# Fitting a minibinder to a bacterial prolyl isomerase

The surface our binder covers is a patch of strands, loops and a short helix on a bacterial peptidyl-prolyl cis-trans isomerase, where aromatic side chains lie among charged ones. The binder has 88 residues and meets this patch mainly through its second, third and fourth helices. All structures and effects here come from computation, not measurement.

Target sequence: MKTATIETNKGIITLELYDDKTPKTVANFEKLAGEAYYDGLKFHRVIEDFMIQGGCPKGDGTGGPGYTFEDEFHPDLKHDGPGVLSMANAGPNTNGSQFFITHVETSWLDGKHSVFGRVTEGQDVVNAIQQGDEIKKVTVSS

Starting binder: MEMSEEELRKKLYEEGLEMYEELERLKEEFEKLDIEDYRVLRHAMPLLAEIIEAAIKGDIELLKARAKDPFLREMIEYLREKIEEKKQ

A model of the two together, with the target as the first chain:
């Protein structure tokens, strides 16, 4: 089991990553975090009572890491409440660097976005994030 | 038979307007939606606004990215299915 922290200008979000059920997605997130890829990026899309989205190097949703990889769906991993960490994409098998964290259950996204973690502490930080807020640092640890 | 950048911009803008009209039509049937389905409809409106804003700015790369964003399509498809279920 791996743990992530996302330090923001509003506080720290602590997450569990499902490296057993979604190893490719977690490995990609860990690799990018270790390269400081997310440092200084913003939550460029925040939709009230839905989710916060970030991880775009261009800050407008058009960017990614220069590669894509396949979806990783697991029957036990669903958008079933607040604090679900999942991949944003541009359709099937187009995962890159962008991710979102839910404010609420978003079950209509199940089977279409790869869930790869959950918030364990700091849902209040997630709920306080506004568009343009900064990701200061992402750390992944065992 | 290539489309000019201006023609492509117009095409993408018109596609955004069609999605807007579909969402407005769905809103007119909102009393047939339960509260969870209505929340999905409300989430779609900011996404449509992003498409329209990109089209107004004339930023073709941004407009392409917004038009390909699956959240809006996923929401519209979900809502369409829910409305069809309730017509049964």
């Amino acid at each position: 089991m791996k743990t992530a922290t996302i330090e923001t200008n509003k506080g720290i979000i602590t997450l569990e990553l499902y490296d057993d059920k979604t190893p490719k997605t977690v490995a990609n997130f860990e690799k990018l975090a270790g390269e400081a890829y997310y440092d200084g990026l913003k939550f460029h899309r925040v939709i009230e009572d839905f989710m916060i989205q970030g991880g775009c190097p261009k800050g407008d949703g058009t960017g990614g890491p220069g590669y894509t990889f396949e979806d990783e769906f697991h029957p036990d991993l669903k958008h079933d409440g607040p604090g679900v960490l999942s991949m944003a994409n541009a359709g099937p098998n187009t995962n890159g660097s962008q991710f979102f964290i839910t404010h609420v259950e978003t079950s209509w996204l199940d089977g279409k976005h790869s869930v790869f973690g959950r918030v364990t502490e700091g849902q209040d930080v997630v709920n306080a994030i506004q568009q343009g807020d900064e990701i200061k640092k992402v750390t992944v640890s065992s | 038979m290539e489309m000019s950048e201006e023609e492509l911009r117009k095409k993408l803008y018109e596609e955004g307007l069609e999605m807007y009209e579909e969402l407005e039509r769905l809103k007119e049937e909102f009393e047939k939606l339960d509260i969870e389905d209505y929340r999905v409809l409300r989430h779609a409106m900011p996404l449509l606004a992003e498409i329209i804003e990109a089209a107004i700015k004339g930023d073709i790369e941004l407009l392409k990215a917004r038009a390909k964003d699956p959240f809006l399509r996923e929401m519209i498809e979900y809502l369409r299915e829910k409305i069809e279920e309730k017509k049964q």

Every mutation is in the binder, and each mutant is made from the best design so far and compared with it.

## 1. Positions 47 and 66

Does isoleucine in place of Leu47, with glutamine in place of Arg66, damage binding? It does; predicted binding suffers.

Leu47, on helix 2, touches the target's Arg45 and Ile47, whereas isoleucine reaches only the latter. Arg66, on helix 3, sits near the like-charged Arg45 but hydrogen-bonds to the backbone of the target's Asp60. Glutamine removes both features, and the lost contacts may outweigh any relief from repulsion.

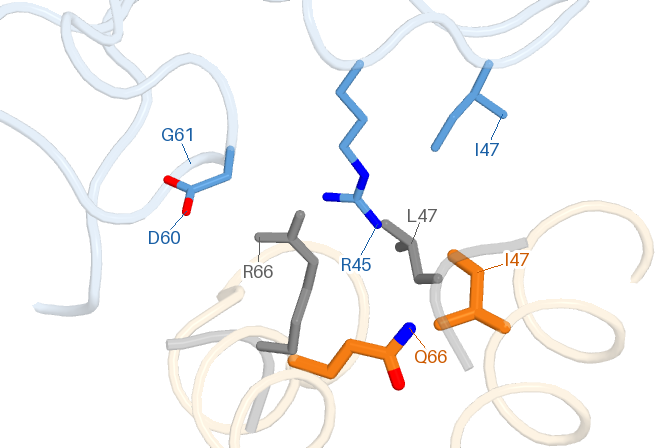
Isoleucine at 47 and glutamine at 66 near the target's Arg45, Ile47 and Asp60, with old side chains gray, new ones orange and target residues blue. In every panel, a dashed line is a polar contact in that particular model; the description keeps to bonds found in a majority of the models.

## 2. Positions 39 and 66

What do tyrosine in place of Arg39 and leucine in place of Arg66 mean for target engagement? Probably weaker engagement, the prediction says.

Neither residue at 39, on helix 2, holds on to the target. Leu66 only grazes the target's Arg45, and its side chain cannot hydrogen-bond to Asp60, again suggesting that this bond matters.

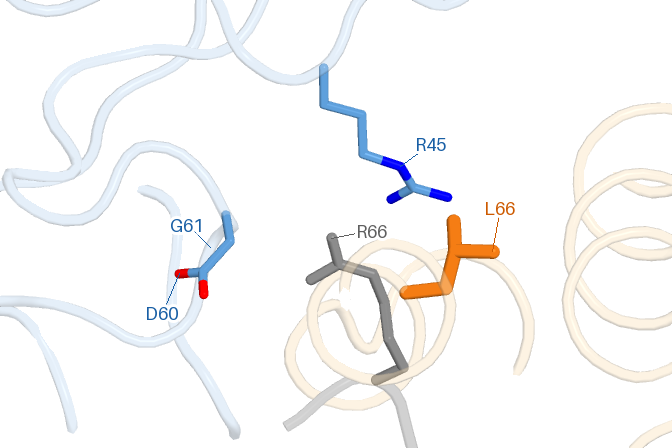
Leucine in place of Arg66, with the target's Arg45, Asp60 and Gly61.

## 3. Positions 69 and 74

Would leucine in place of Asp69 and tyrosine in place of Glu74 strengthen the grip? No, the predicted grip is far weaker.

Asp69, in the loop before helix 4, forms a salt bridge with the target's Arg45, which leucine cannot do. Glu74, on helix 4, lies against the target's Lys112 and hydrogen-bonds to His113. The mutant has no reliable bound arrangement, so we cannot apportion the loss.

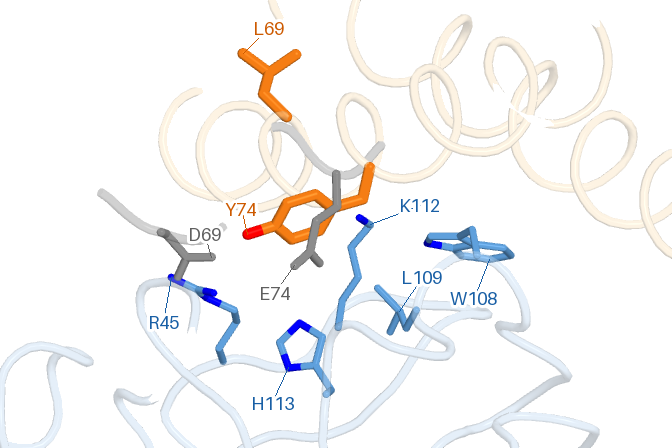
Leucine at 69 and tyrosine at 74, with the target's Arg45, Trp108, Lys112 and His113.

## 4. Positions 69 and 75

Would a mutant with tryptophan in place of Asp69 and phenylalanine in place of Met75 outcompete the best design so far? No, it is expected to lose badly.

Its placement on the target is uncertain. Tryptophan gives up the charge that pairs with the target's Arg45, while a rigid ring might fit poorly where flexible Met75, on helix 4, meets the target's Phe50 and Trp108.

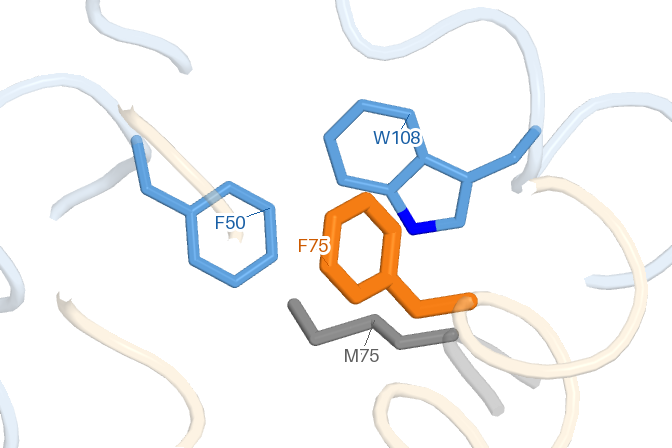
Phenylalanine in place of Met75, with the target's Phe50 and Trp108.

## 5. Positions 71 and 74

Is binding harmed by isoleucine in place of Phe71 and glutamine in place of Glu74? It is; predicted binding falls sharply.

Phe71, on helix 4, nestles among the target's Phe50, Phe100, Leu109 and His113, a pocket that smaller, branched isoleucine may fill poorly. Glutamine also removes a negative charge beside the target's Lys112. With no trustworthy complex to inspect, either could be responsible.

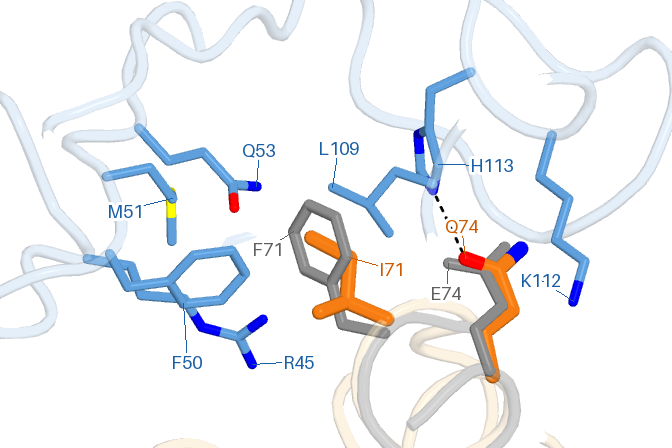
Isoleucine at 71 and glutamine at 74, with the target's Phe50, Leu109, Lys112 and His113.

## 6. Positions 50 and 69

What follows from methionine in place of Glu50 and asparagine in place of Asp69? Much weaker engagement is predicted.

Glu50, on helix 2, and Asp69 both form salt bridges with the target's Arg45. Both replacements are neutral, and no convincing docked structure emerges. Asparagine nearly preserves aspartate's shape, which points toward charge as what Arg45 needs.

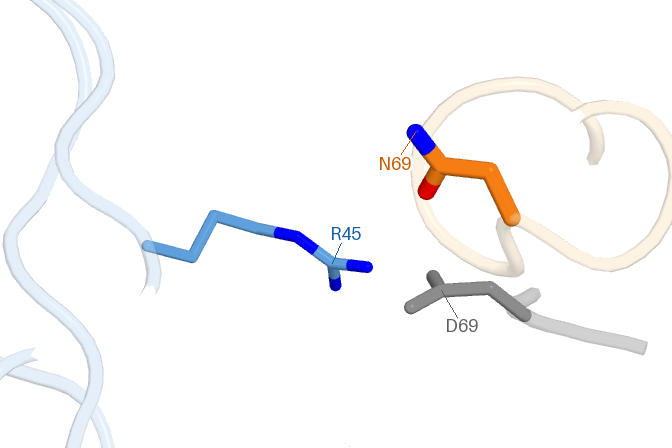
Asparagine in place of Asp69, beside the target's Arg45.

## 7. Positions 50 and 74

Would glutamine in place of Glu50 and aspartate in place of Glu74 tighten the hold? No, the modelled hold loosens.

Gln50 merely brushes the target's Arg45. The shorter Asp74 gains a salt bridge with the target's Lys112 but loses His113. Apparently the new ion pair does not repay what is given up.

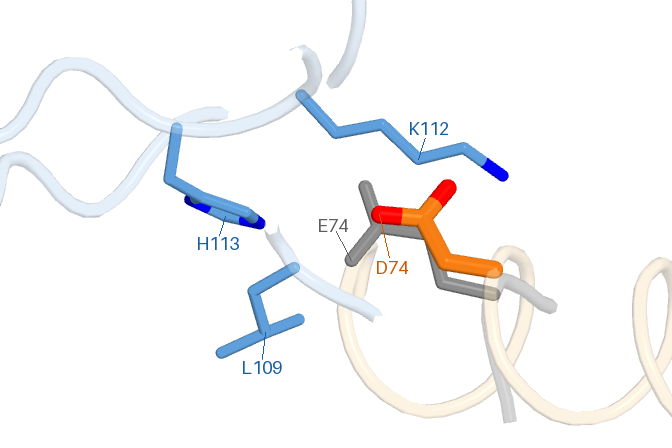
Aspartate in place of Glu74, with the target's Leu109, Lys112 and His113.

## 8. Positions 61 and 74

Could a mutant with asparagine in place of Glu61 and tyrosine in place of Glu74 beat the best design so far? Yes, by prediction it would.

Position 61, on helix 3, merely loses a glancing touch with the target's Thr62. Tyr74 gives up the hydrogen bond to the target's His113 but spreads its ring across Trp108, Leu109, Lys112 and His113. That broader packing is the likelier cause, though it is not isolated, and it casts suspicion on Leu69 in mutant 3. Both mutations are carried forward.

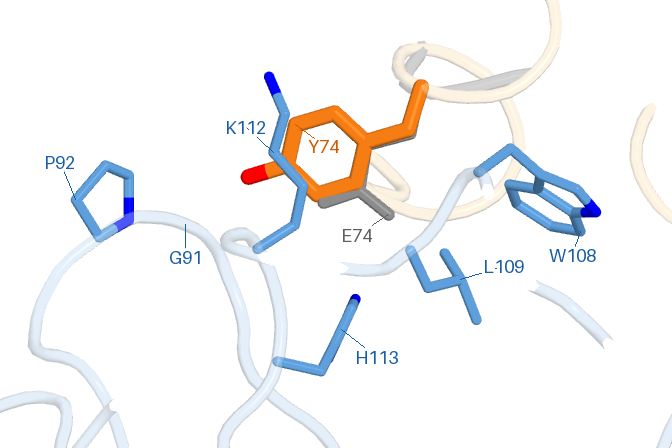
Tyrosine in place of Glu74, with the target's Trp108, Leu109, Lys112 and His113.

## 9. Positions 71 and 74

Do serine in place of Phe71 and glutamate in place of Tyr74 hurt binding? They do, severely, in the prediction.

Both rings leave the patch around the target's Leu109 and His113, and the binder finds no dependable position. Since the starting design docks with Glu74, small, polar serine in the greasy pocket is the stronger suspect.

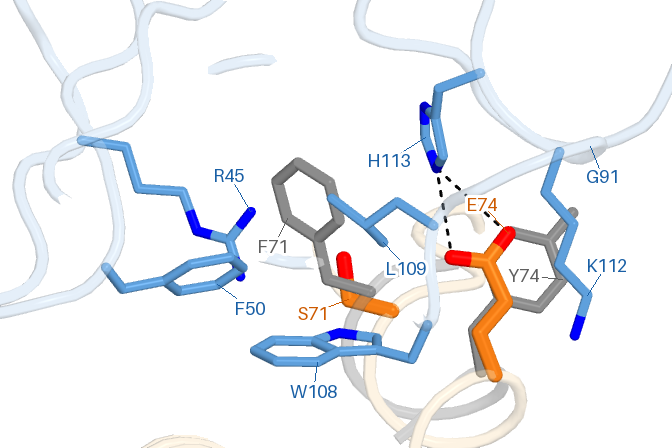
Serine at 71 and glutamate at 74, with the target's Phe50, Trp108, Leu109 and His113.

## 10. Positions 66 and 77

How does engagement respond to glutamate in place of Arg66 and methionine in place of Glu77? It is expected to weaken greatly.

An acid near the target's Arg45 sounds attractive, but it cannot donate Arg66's hydrogen bond and may repel the target's Asp60. Methionine meanwhile cannot keep the salt bridge from Glu77, on helix 4, to the target's Lys112. The bound structure is too uncertain to separate these explanations.

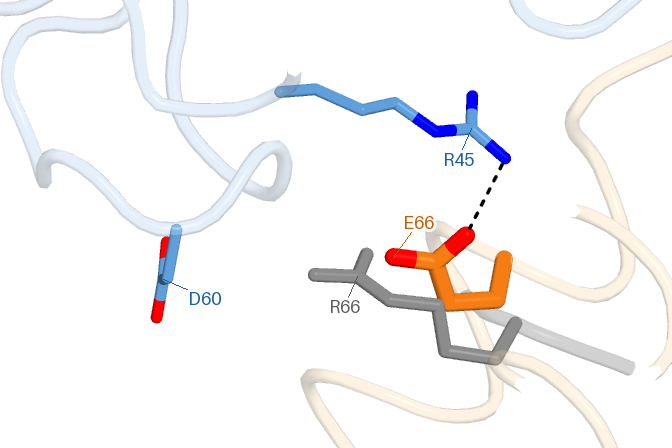
Glutamate in place of Arg66, with the target's Arg45 and Asp60.

## 11. Positions 47 and 71

Would tryptophan in place of Leu47 and isoleucine in place of Phe71 firm up the grip? No, the computed grip weakens greatly.

Trp47 adds contact with the target's Phe50, but Ile71 misses the target's Met51 and Phe100, both of which Phe71 reaches in the best design so far. The Glu50 salt bridge and Arg66 hydrogen bond also vanish. An underfilled pocket, crowding by tryptophan, or both could explain this.

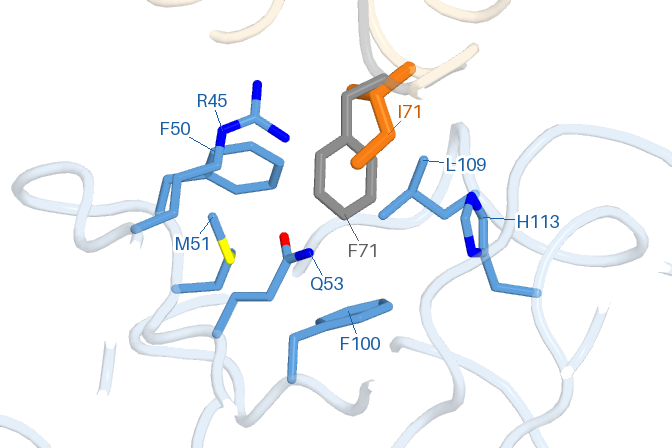
Isoleucine in place of Phe71, with the target's Phe50, Met51, Phe100, Leu109 and His113.

## 12. Positions 19 and 43

Would a mutant with lysine in place of Met19 and isoleucine in place of His43 outdo the best design so far? Yes, by a wide predicted margin.

Position 19, on helix 1, stays clear of the target. Ile43, on helix 2, surrenders histidine's hydrogen bond to the backbone of the target's Asp49 but rests against Asp49, Phe50 and now Trp108. The binder's Arg39 also engages the target's Trp108 and Glu105 backbone. A nonpolar side chain plausibly suits these rings better, although Lys19 may contribute indirectly. Both mutations are kept.

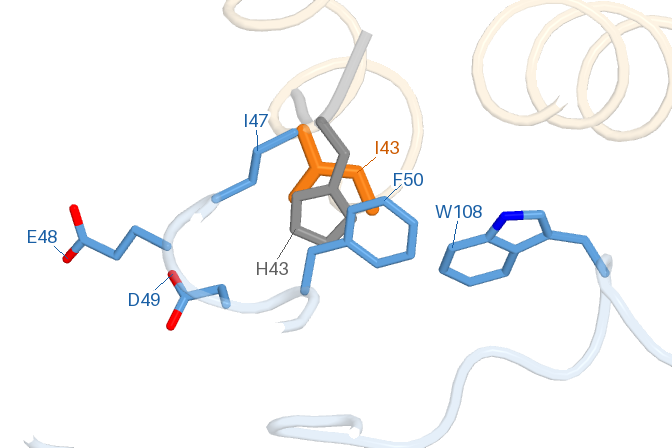
Isoleucine in place of His43, with the target's Asp49, Phe50 and Trp108.

## 13. Positions 40 and 67

Is binding impaired by threonine in place of Val40 and glutamate in place of Ala67? It is; predicted binding drops steeply.

Position 67, on helix 3, has no lasting target contact either way. Thr40, on helix 2, still touches the target's Trp108, but Arg39 loses its new contacts. A hydroxyl may be unwelcome against that ring, though the contacts hardly explain so large a loss.

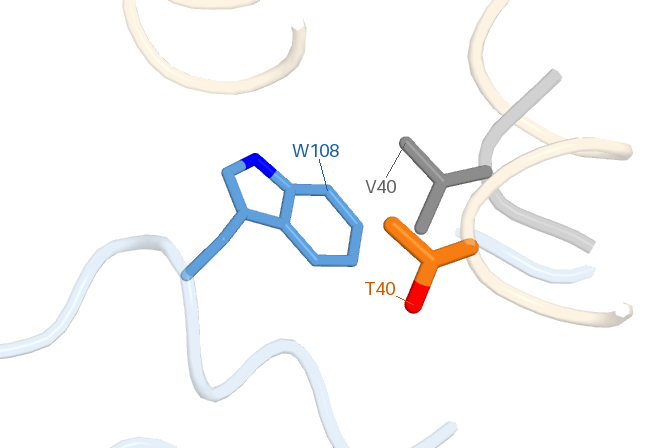
Threonine in place of Val40, beside the target's Trp108.

## 14. Positions 16 and 75

What happens to engagement with alanine in place of both Gly16 and Met75? Probably little changes, according to the prediction.

Position 16, on helix 1, is away from the interface. Ala75 keeps the target's Trp108 but no longer reaches Phe50, so methionine's length seems dispensable. Neither mutation is adopted.

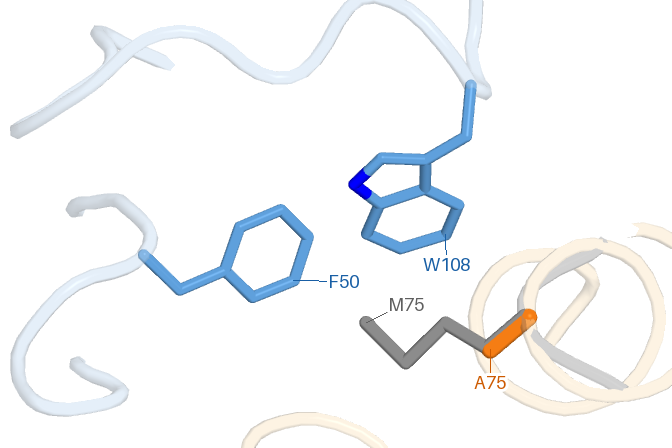
Alanine in place of Met75, with the target's Phe50 and Trp108.

## 15. Positions 18 and 46

Would lysine in place of Glu18 and valine in place of Pro46 improve the hold? No, it is predicted to weaken.

Position 18, on helix 1, does not engage the target. Pro46, on helix 2, sits against the target's Ile47, which valine only skims. Proline may fit more snugly or help shape the helix.

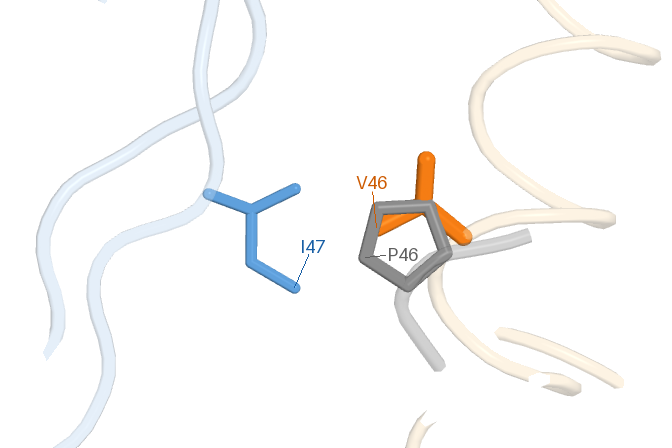
Valine in place of Pro46, beside the target's Ile47.

## 16. Positions 30 and 75

Would a mutant with tyrosine in place of Phe30 and alanine in place of Met75 outcompete the best design so far? Plausibly not; the prediction has them evenly matched.

Neither ring at 30, on helix 1, contacts the target. Ala75 again retains Trp108 and loses Phe50 on the target, reinforcing the inference that a small residue suffices. We keep the existing design.

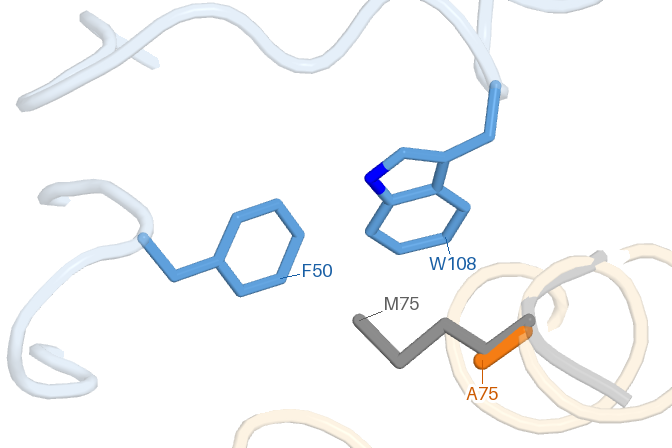
Alanine at 75, with the target's Phe50 and Trp108.

## 17. Positions 70 and 87

Do lysine in place of Pro70 and arginine in place of Lys87 damage binding? They do; predicted binding suffers badly.

Position 87, at the far end of helix 4, is off the interface. Pro70, at its start, presses against the target's Ala90, whereas lysine only grazes Ala90 and Gly91. Proline's rigidity may help position neighboring Asp69 and Phe71.

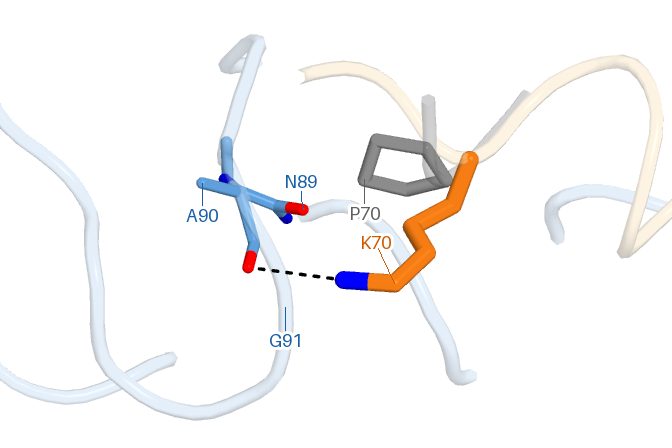
Lysine in place of Pro70, with the target's Asn89, Ala90 and Gly91.

## What this target wants

The best design overall is mutant 12, carrying Lys19, Ile43, Asn61 and Tyr74. Its predicted interface is confident and far better than the starting one.

Final binder: MEMSEEELRKKLYEEGLEKYEELERLKEEFEKLDIEDYRVLRIAMPLLAEIIEAAIKGDINLLKARAKDPFLRYMIEYLREKIEEKKQ

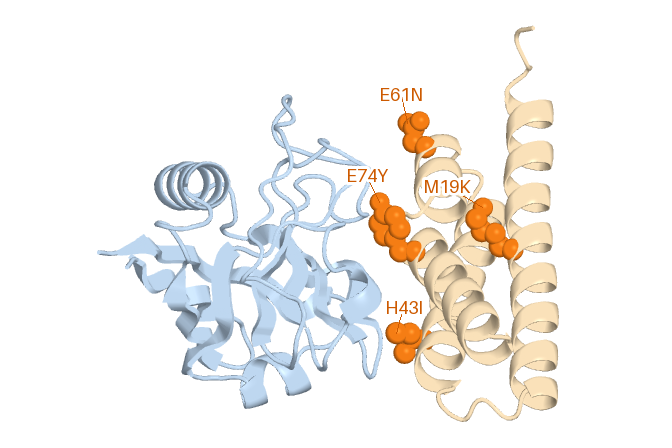
The final complex, with the target pale blue, the binder pale orange and side chains that differ from the start as orange spheres.

Because the mutations come in pairs, each position's role remains an inference. The predictions favor aromatic rings at binder positions 71 and 74: phenylalanine in the pocket lined by the target's Phe50, Met51, Phe100 and Leu109, and tyrosine beside its Lys112 and His113. They favor nonpolar Val40 and Ile43 against the target's Trp108, with Pro46, Leu47 and Pro70 retained. Position 75 tolerates alanine.

Around this core, they favor acidic Glu50 and Asp69 for the target's Arg45, Glu77 for its Lys112, and Arg66 for its Asp60 backbone. They argue against shrinking Phe71, neutralizing those acids, or removing Arg66 merely because it sits near a like charge.